# Variants of a nanobody against an anaerobic ribonucleoside-triphosphate reductase-activating protein

The target is the anaerobic ribonucleoside-triphosphate reductase-activating protein from Eubacteriales.

Target sequence: MITTMRIAGTIKHSLVNGPGIRFVVFFQGCIHHCKGCQNMDTWDPDGGESIEPDELIEMIRNTKHLDGVTLSGGDPFMQAQSAAYVAKACHDMGLSVWCYTGYTYEEIMEGKAPEGAVELLGETDVLVDGRFEIDLKSEECLYRGSTNQRLIDTKESIAKEYVCDWRQTD

Starting nanobody, numbered sequentially rather than by an antibody scheme: EVQLVESGGGLVQPGGSLTLSCAASGFTFSKYDMAWYRQAPGKKRELVAAILRSGSLYYMDSVKGRFTISRDNAKNSVYLQMNSLRAEDTAVYYCARAAPYAGEDYSWGQGTLVTVSS

Co-folded model of the target and the binder:
């Protein structure tokens, strides 16, 4: 069911949340509460601000010079149905979709993530999965906070029925 | 130690030109995306232009056609040629390296002031 979303904020042009220039949506709400999390303000599901999914889509449409959209913040899978709706619209605009989550790919496929999770996964080009682990923090991890997290090529992984790493070809 | 040192700022009349330079050290320059940002008084820092490691170029609409970003990998330098300057271009300009290491972390220079005034 597509409902009003809660977000912590947006960044219109980020160079550090995936390849190229990306519009970043920071979702509000997270159940993982990782030790040392850099986004603790996003944990409260009643925090942040309200936005209609179509309003967010129009913000993205009106932002020029984008290669993609990154879904981040708390955990987009806590609002997976609305996140998937937004992600589909981004694909219709020719934008790639990256999604950060504290769930693992396996947890999502096993039905352990909230309703709509499989739909969101299906609209995600690269999934950055896994809980942030402060003891594995590395500033040299490409697009990851800790070494246990993975950059997963979602479509290839679904097609091959095993996890395939995303690789930057350039 | 990543270091980004901007130079070339100053006072210029409307319609004038400036070239900003950023000397980079402490990392493999050719493997990183580089950008210029600016911050006008009372406003948020905003992206002005970017030059990706792939060679792709991006400009904000208000500077397109007037500003040119370039890089010289042999000199570990990035440049912003600013032509036809306007009062609204007045800002502190920052060189930025987009770090692929730890999420949202950029490396920033200390900034160079550009003042466009008649």
């Amino acid at each position: 069911m597509i409902t009003t979303m809660r977000i912590a904020g947006t960044i219109k042009h980020s160079l550090v949340n995936g390849p190229g220039i990306r519009f970043v949506v920071f979702f509000q709400g997270c159940i993982h509460h990782c030790k040392g999390c850099q986004n603790m303000d996003t944990w409260d599901p009643d925090g942040g601000e309200s936005i209609e999914p179509d309003e967010l889509i129009e913000m993205i449409r009106n932002t020029k010079h984008l290669d993609g959209v990154t879904l981040s913040g708390g955990d987009p899978f806590m609002q997976a149905q609305s996140a998937a709706y937004v992600a589909k619209a981004c694909h219709d605009m020719g934008l790639s979709v990256w999604c950060y989550t504290g769930y693992t790919y396996e947890e999502i496929m096993e039905g352990k993530a909230p309703e709509g999770a499989v739909e969101l996964l299906g609209e995600t080009d690269v999934l950055v999965d896994g809980r942030f682990e402060i003891d594995l923090k590395s500033e040299e991890c490409l697009y990851r906070g800790s070494t246990n997290q993975r950059l997963i090529d979602t479509k290839e992984s679904i097609a091959k029925e095993y996890v395939c790493d995303w690789r930057q070809t350039d | 130690e990543v270091q980004l040192v901007e130079s070339g700022g100053g006072l210029v009349q409307p319609g004038g030109s400036l070239t900003l330079s950023c000397a980079a050290s402490g990392f493999t320059f050719s493997k990183y995306d580089m950008a210029w940002y600016r911050q006008a008084p009372g406003k948020k820092r905003e992206l002005v232009a970017a030059i990706l490691r792939s060679g792709s170029l991006y400009y904000m609409d208000s500077v397109k056609g007037r500003f040119t970003i370039s890089r010289d990998n042999a000199k570990n330098s990035v440049y912003l040629q600013m032509n036809s300057l306007r009062a609204e271009d007045t800002a502190v300009y920052y060189c930025a390296r987009a770090a692929p290491y730890a999420g949202e972390d950029y490396s920033w220079g200390q900034g160079t002031l550009v003042t466009v005034s008649s």

All structures and outcomes below come from computer prediction, and none is measured in the laboratory.

## CDR3 and the target loop around Y143

The first trial makes Y59R in CDR2 and Y101W in CDR3 of the starting design, which serves as the template. The modelled complex is likely about as tight as before. Binder residue 59 only grazes target H65 in either form, while the tryptophan keeps the tyrosine's packing on target E139 but not on E140. Neither change is kept.

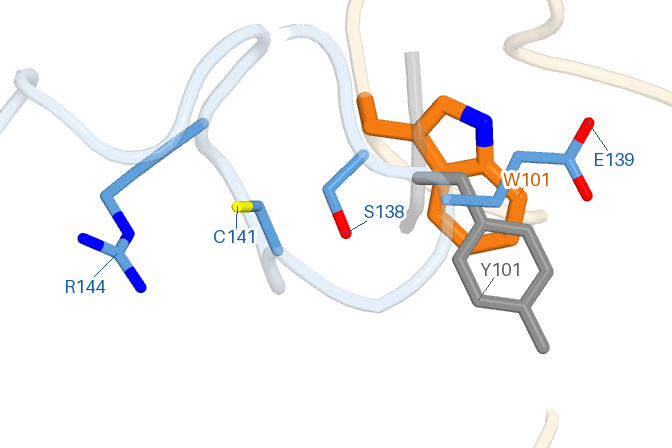
Y101W near target S138, E139, C141 and R144 (blue), with the old side chain in gray, the new one in orange and the old binder laid onto the new pose. Each close-up shows one of several predicted models, with close polar atoms joined by dashes; the text goes by what most predictions agree on, which may be fewer bonds.

For P100T in CDR3, the prediction is reduced binding. The binder's proline lies against target L142 and Y143 and shares a main-chain hydrogen bond with Y143, whereas the variant cannot be placed reliably. Threonine branches next to the backbone and may disturb this pairing, so the template stands.

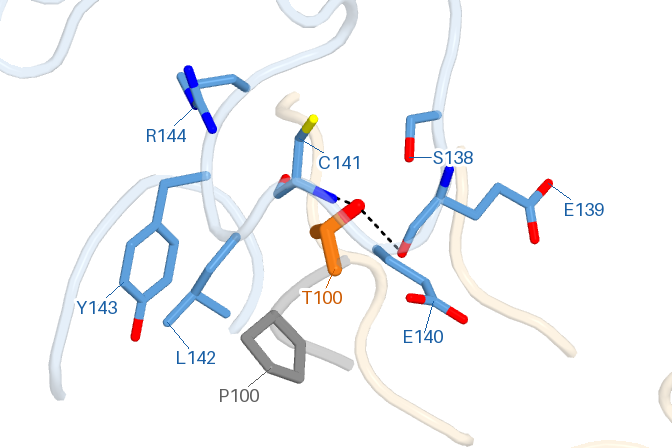
P100T beside the target loop from S138 to R144.

With G103E and D105F in CDR3, predicted binding weakens sharply. Binder G103 and D105 only brush target R144 and V16, respectively, and the variant has no dependable pose. Such slight contacts do not explain the loss or show which change causes it, and both are dropped.

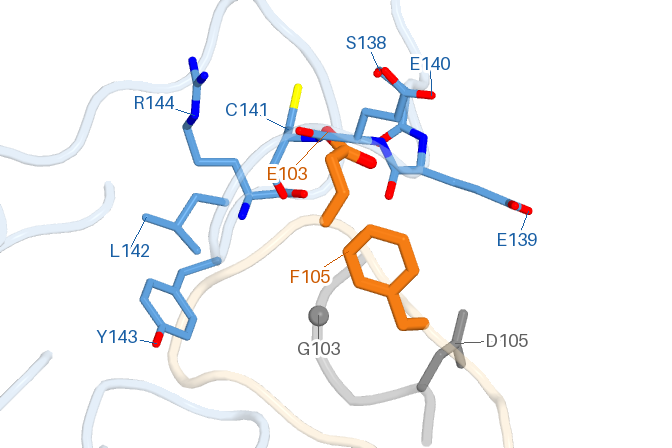
G103E and D105F, laid onto the template's pose, with target S138 to R144.

## The surface around target L15 and V16

A35V in CDR1 appears inconsequential for computed binding. Valine packs against target L15, which alanine hardly reaches, but binder Y106 loses its own packing on that leucine. One hydrophobic contact seems to replace another, and the template retains alanine.

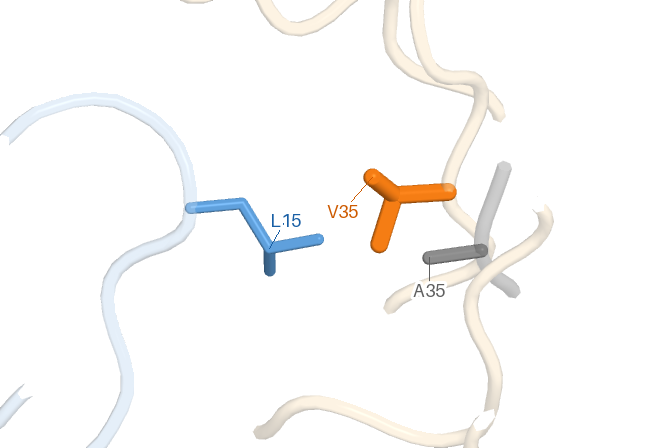
A35V next to target L15.

The D105G mutant is expected to bind more avidly than the template. Aspartate and glycine both merely skim target V16, but elsewhere in CDR3, Y101 gains packing on target C141 and L142. The benefit is plausibly indirect, with glycine's flexibility or the loss of a charge letting the loop settle closer. D105G enters the template.

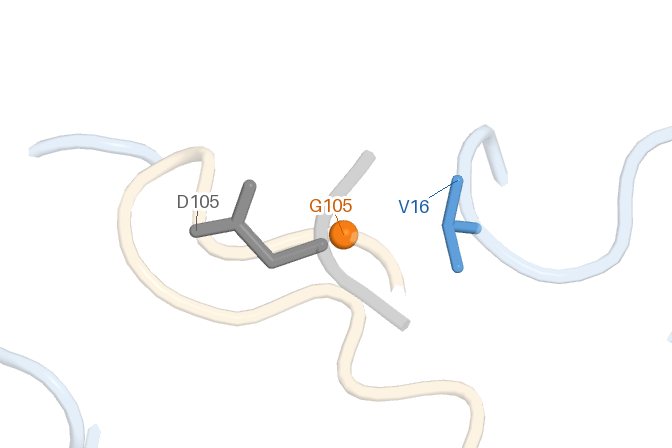
D105G next to target V16.

## CDR2 and the middle of CDR3

The complex bearing Y59N and Y101K is predicted to be tighter than the template's. Binder residue 59 hydrogen-bonds to target H65 through its backbone both before and after. At binder position 101, aromatic packing along target E139 to L142 gives way to a salt bridge with E139. Charge pairing with this acidic stretch may account for the gain, although the changes are not tested separately. Both are carried forward.

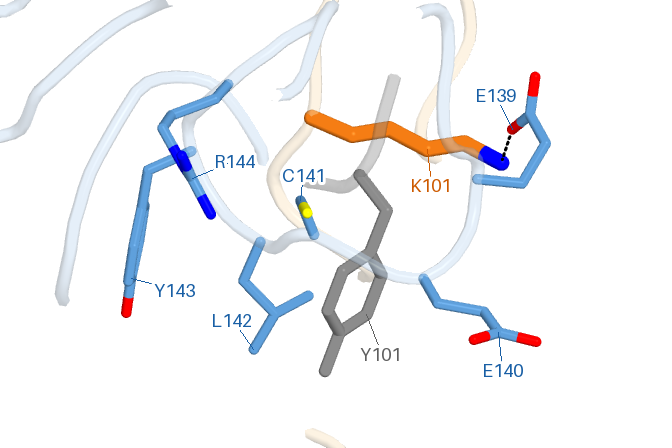
Y101K beside target E139 to R144.

For N59F with P100V, the predicted result is greatly reduced binding. In the template, N59 and P100 make backbone hydrogen bonds to target H65 and Y143, and the proline packs on target V16 and Y143. The variant's placement is uncertain. Valine branches as threonine does, suggesting the same difficulty, but the phenylalanine may also contribute. Neither is retained.

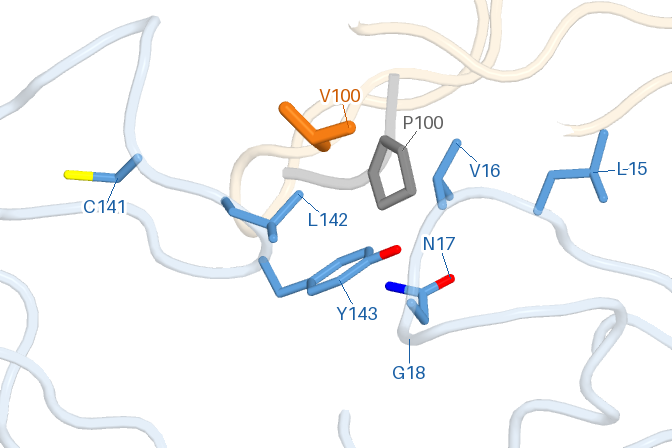
P100V with target L15 to G18 and C141 to Y143.

With L52F in CDR2 and G103N in CDR3, modelled binding falls steeply. Binder L52 lightly touches target L15 and G20, and binder G103 just reaches target Q38. No trustworthy pose emerges for the variant, so the contacts leave the cause unresolved. The template is unchanged.

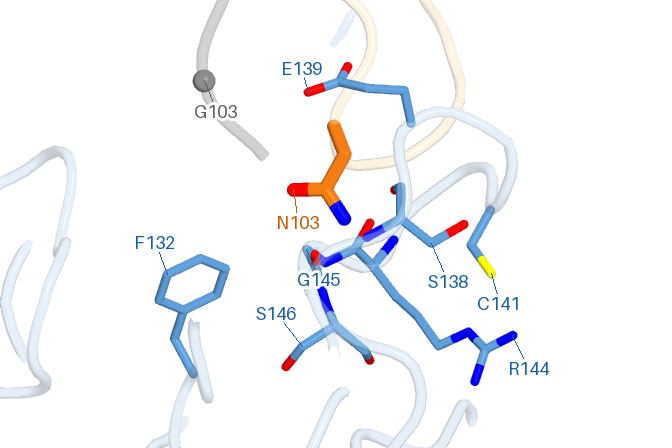
G103N, laid onto the template's pose, near target F132, S138, E139 and R144 to S146.

K101A with A102E appears neutral for predicted binding. The binder gives up its salt bridge to target E139, and the new alanine makes only glancing contacts. Binder residue 102, previously marginal, now packs on target Y100 and R144 and hydrogen-bonds to the backbone of target G145. Loss and gain may cancel, and the pair is not adopted.

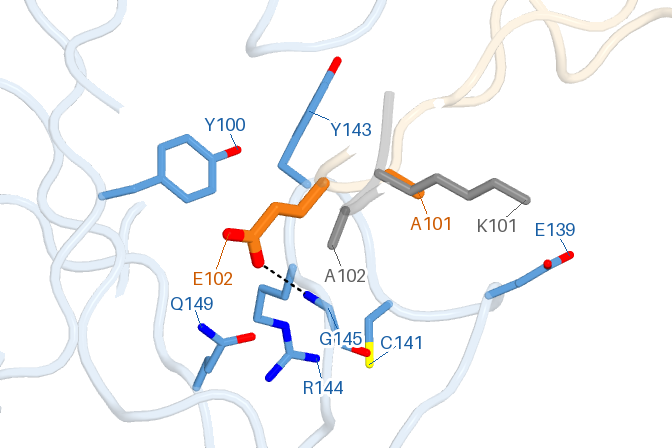
K101A and A102E among target Y100, E139, Y143, R144 and G145.

The mutant carrying K101M and Y106W is expected to bind far less avidly than the template. Methionine cannot form the lysine's salt bridge with target E139. Tryptophan may fit poorly where binder Y106 packs on target L15 and V16 and hydrogen-bonds to the L15 backbone. Without a reliable pose, either explanation remains an inference, and both changes are discarded.

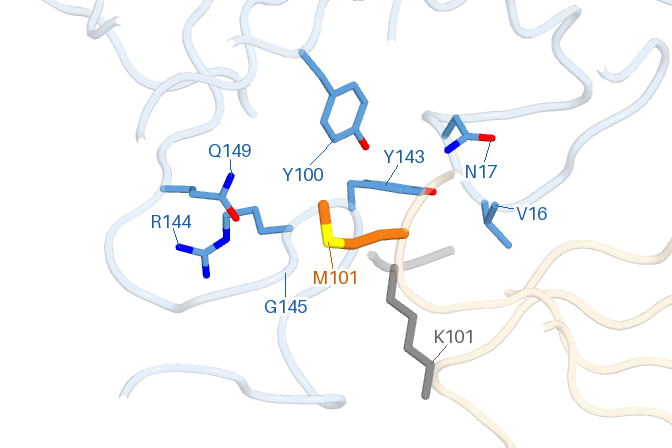
K101M near target V16, Y100 and Y143 to G145.

The modelled complex with P100L and K101S is likely tighter than the template's. Leucine preserves the main-chain hydrogen bond to target Y143 and packs on target L142 instead of V16 and Y143. Serine rests against target E139 in place of the salt bridge. Nearby, binder A102 gains packing on target Y100, while binder E104 forms a salt bridge with target K137 and packs on E139.

Proline is therefore dispensable here. Leucine branches farther from the backbone than threonine or valine, which may let it add hydrophobic contact without upsetting the main-chain pairing. The gain belongs to the two changes jointly, and both enter the template.

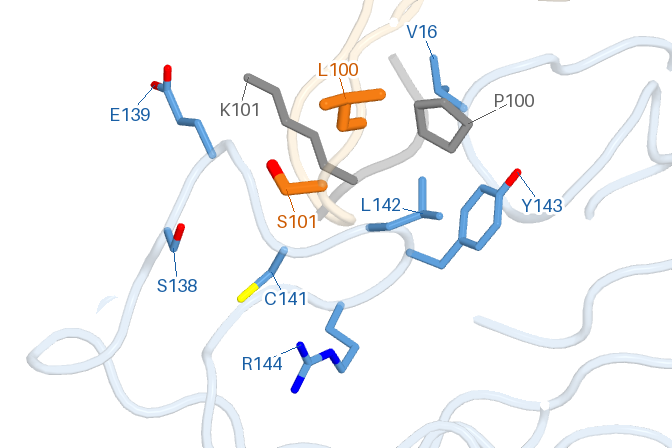
P100L and K101S with target V16, E139, L142 and Y143.

## CDR2 beside target D67

For R53H with S56K, the prediction is enhanced binding. Binder residue 53 loses its hydrogen bond to target Y143 and retains no consistent contact. Binder residue 56, which had none as serine, now forms a salt bridge with target D67. The long, positive lysine may more than repay the lost bond, though its effect is not isolated. Both changes are kept.

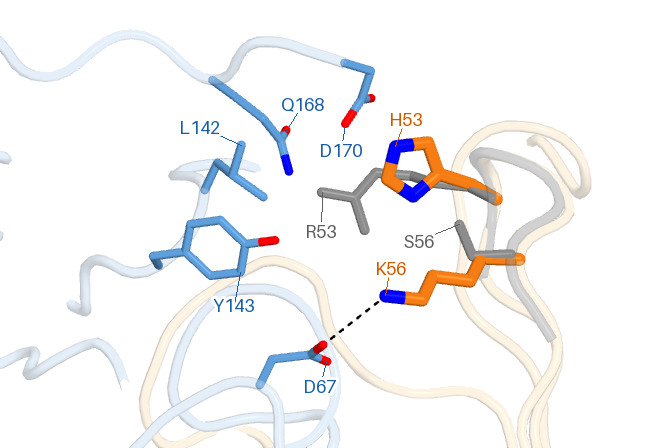
R53H and S56K with target D67, L142 and Y143.

With Y58R and G103H, computed binding weakens greatly. Like the tyrosine, binder R58 packs on target I21, but it exchanges packing and a hydrogen bond with target D67 for a salt bridge. Binder K56 loses its own bridge to that aspartate, and the pose shifts. Where glycine only grazed target Q38, binder H103 makes a backbone hydrogen bond to it and packs on target F132. Two positive side chains may be competing for one carboxylate, although the histidine could also drive the shift. The template stands.

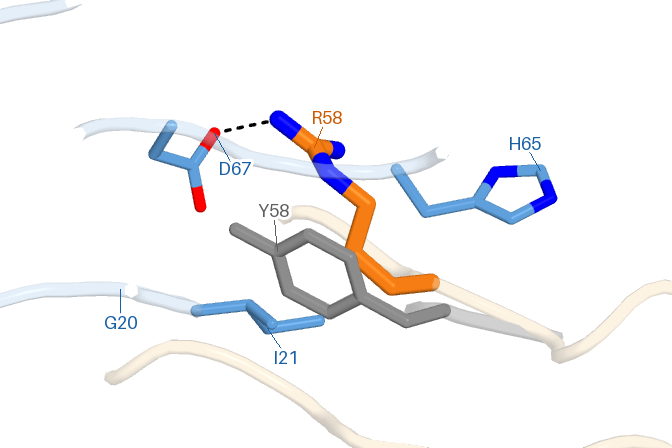
Y58R near target G20, I21, H65 and D67.

## The target loops bearing E139 and L15

S101N with G103R appears to make little difference to predicted binding. Asparagine trades the serine's packing on target E139 and C141 for packing on Y143 and R144 and hydrogen bonds to the C141 and R144 backbones. Arginine reaches well beyond glycine, bonding to the backbone of target G36 and packing on Q38, F132 and the like-charged K137.

Binder N59, L100 and A102 gain contacts with target H65, E140 and V16, respectively. However, binder A102 loses its hold on target R144, and binder E104 its bridge to target K137. The exchanges seem to balance, and neither change is adopted.

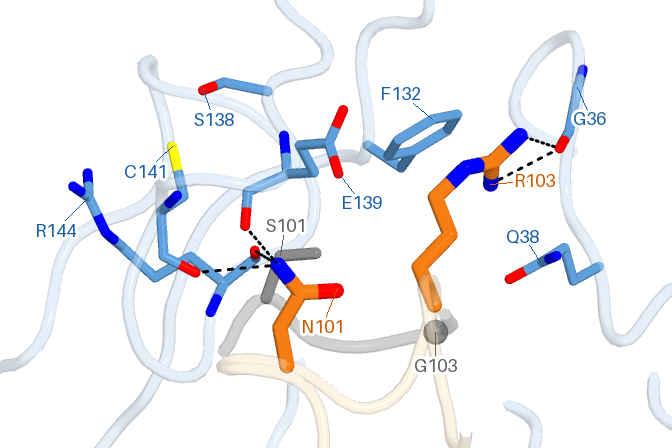
S101N and G103R among target G36, Q38, F132, C141 and R144.

The mutant carrying A50S in CDR2 and S101E in CDR3 is expected to bind much less avidly than the template. Binder A50 packs on target L15, and binder S101 on target E139 and C141, but the variant cannot be positioned with confidence. A hydroxyl beside the leucine, a negative charge beside the glutamate, or both could be responsible. Neither change is kept.

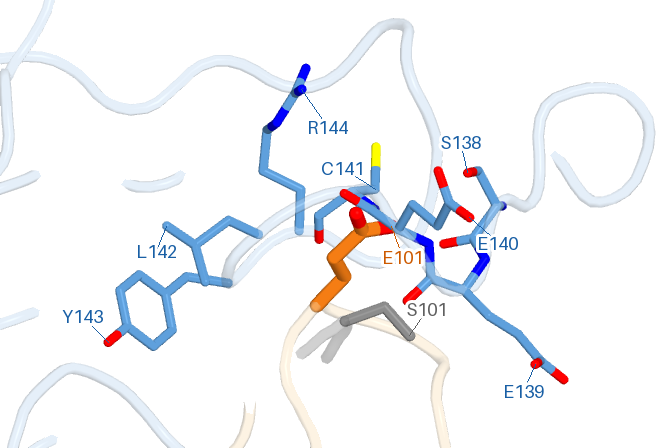
S101E, laid onto the template's pose, beside target S138 to R144.

## The interface as a whole

The highest-ranked variant differs from the start by R53H, S56K, Y59N, P100L, Y101S and D105G. Its predicted binding is far better than that of the start, and its interface is modelled with confidence.

Final sequence: EVQLVESGGGLVQPGGSLTLSCAASGFTFSKYDMAWYRQAPGKKRELVAAILHSGKLYNMDSVKGRFTISRDNAKNSVYLQMNSLRAEDTAVYYCARAALSAGEGYSWGQGTLVTVSS

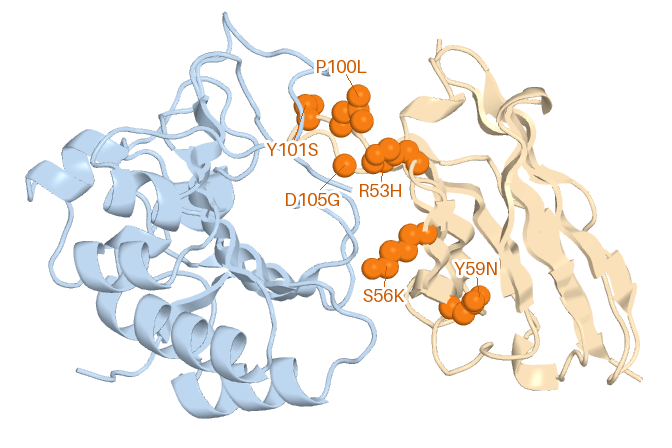
The final complex, with the target in pale blue, the binder in pale orange and the side chains that differ from the start as orange spheres.

The predictions favor a binder that engages three patches. Around target L15 and V16, they favor small nonpolar residues at binder A50 and A98, with Y106 supplying both packing and a hydrogen bond. At target D67, they favor a single positive partner, binder K56, alongside the aromatic, hydrogen-bonding Y58, which also covers target I21. Framework L47, M60 and D61 extend this patch over target H13 and H65.

Along the target loop from K137 to R144, the favored CDR3 pairs its backbone with target Y143 and R144 through positions 100 and 102. It carries leucine at 100 together with serine at 101, a glutamate at 104 facing target K137, and glycine at 105.

The predictions disfavor threonine at binder position 100. On the less certain evidence of paired changes, they also caution against valine there, an acid at 101, a polar residue at 50, a competing positive charge at 58, and bulkier aromatic residues at 52, 105 or 106.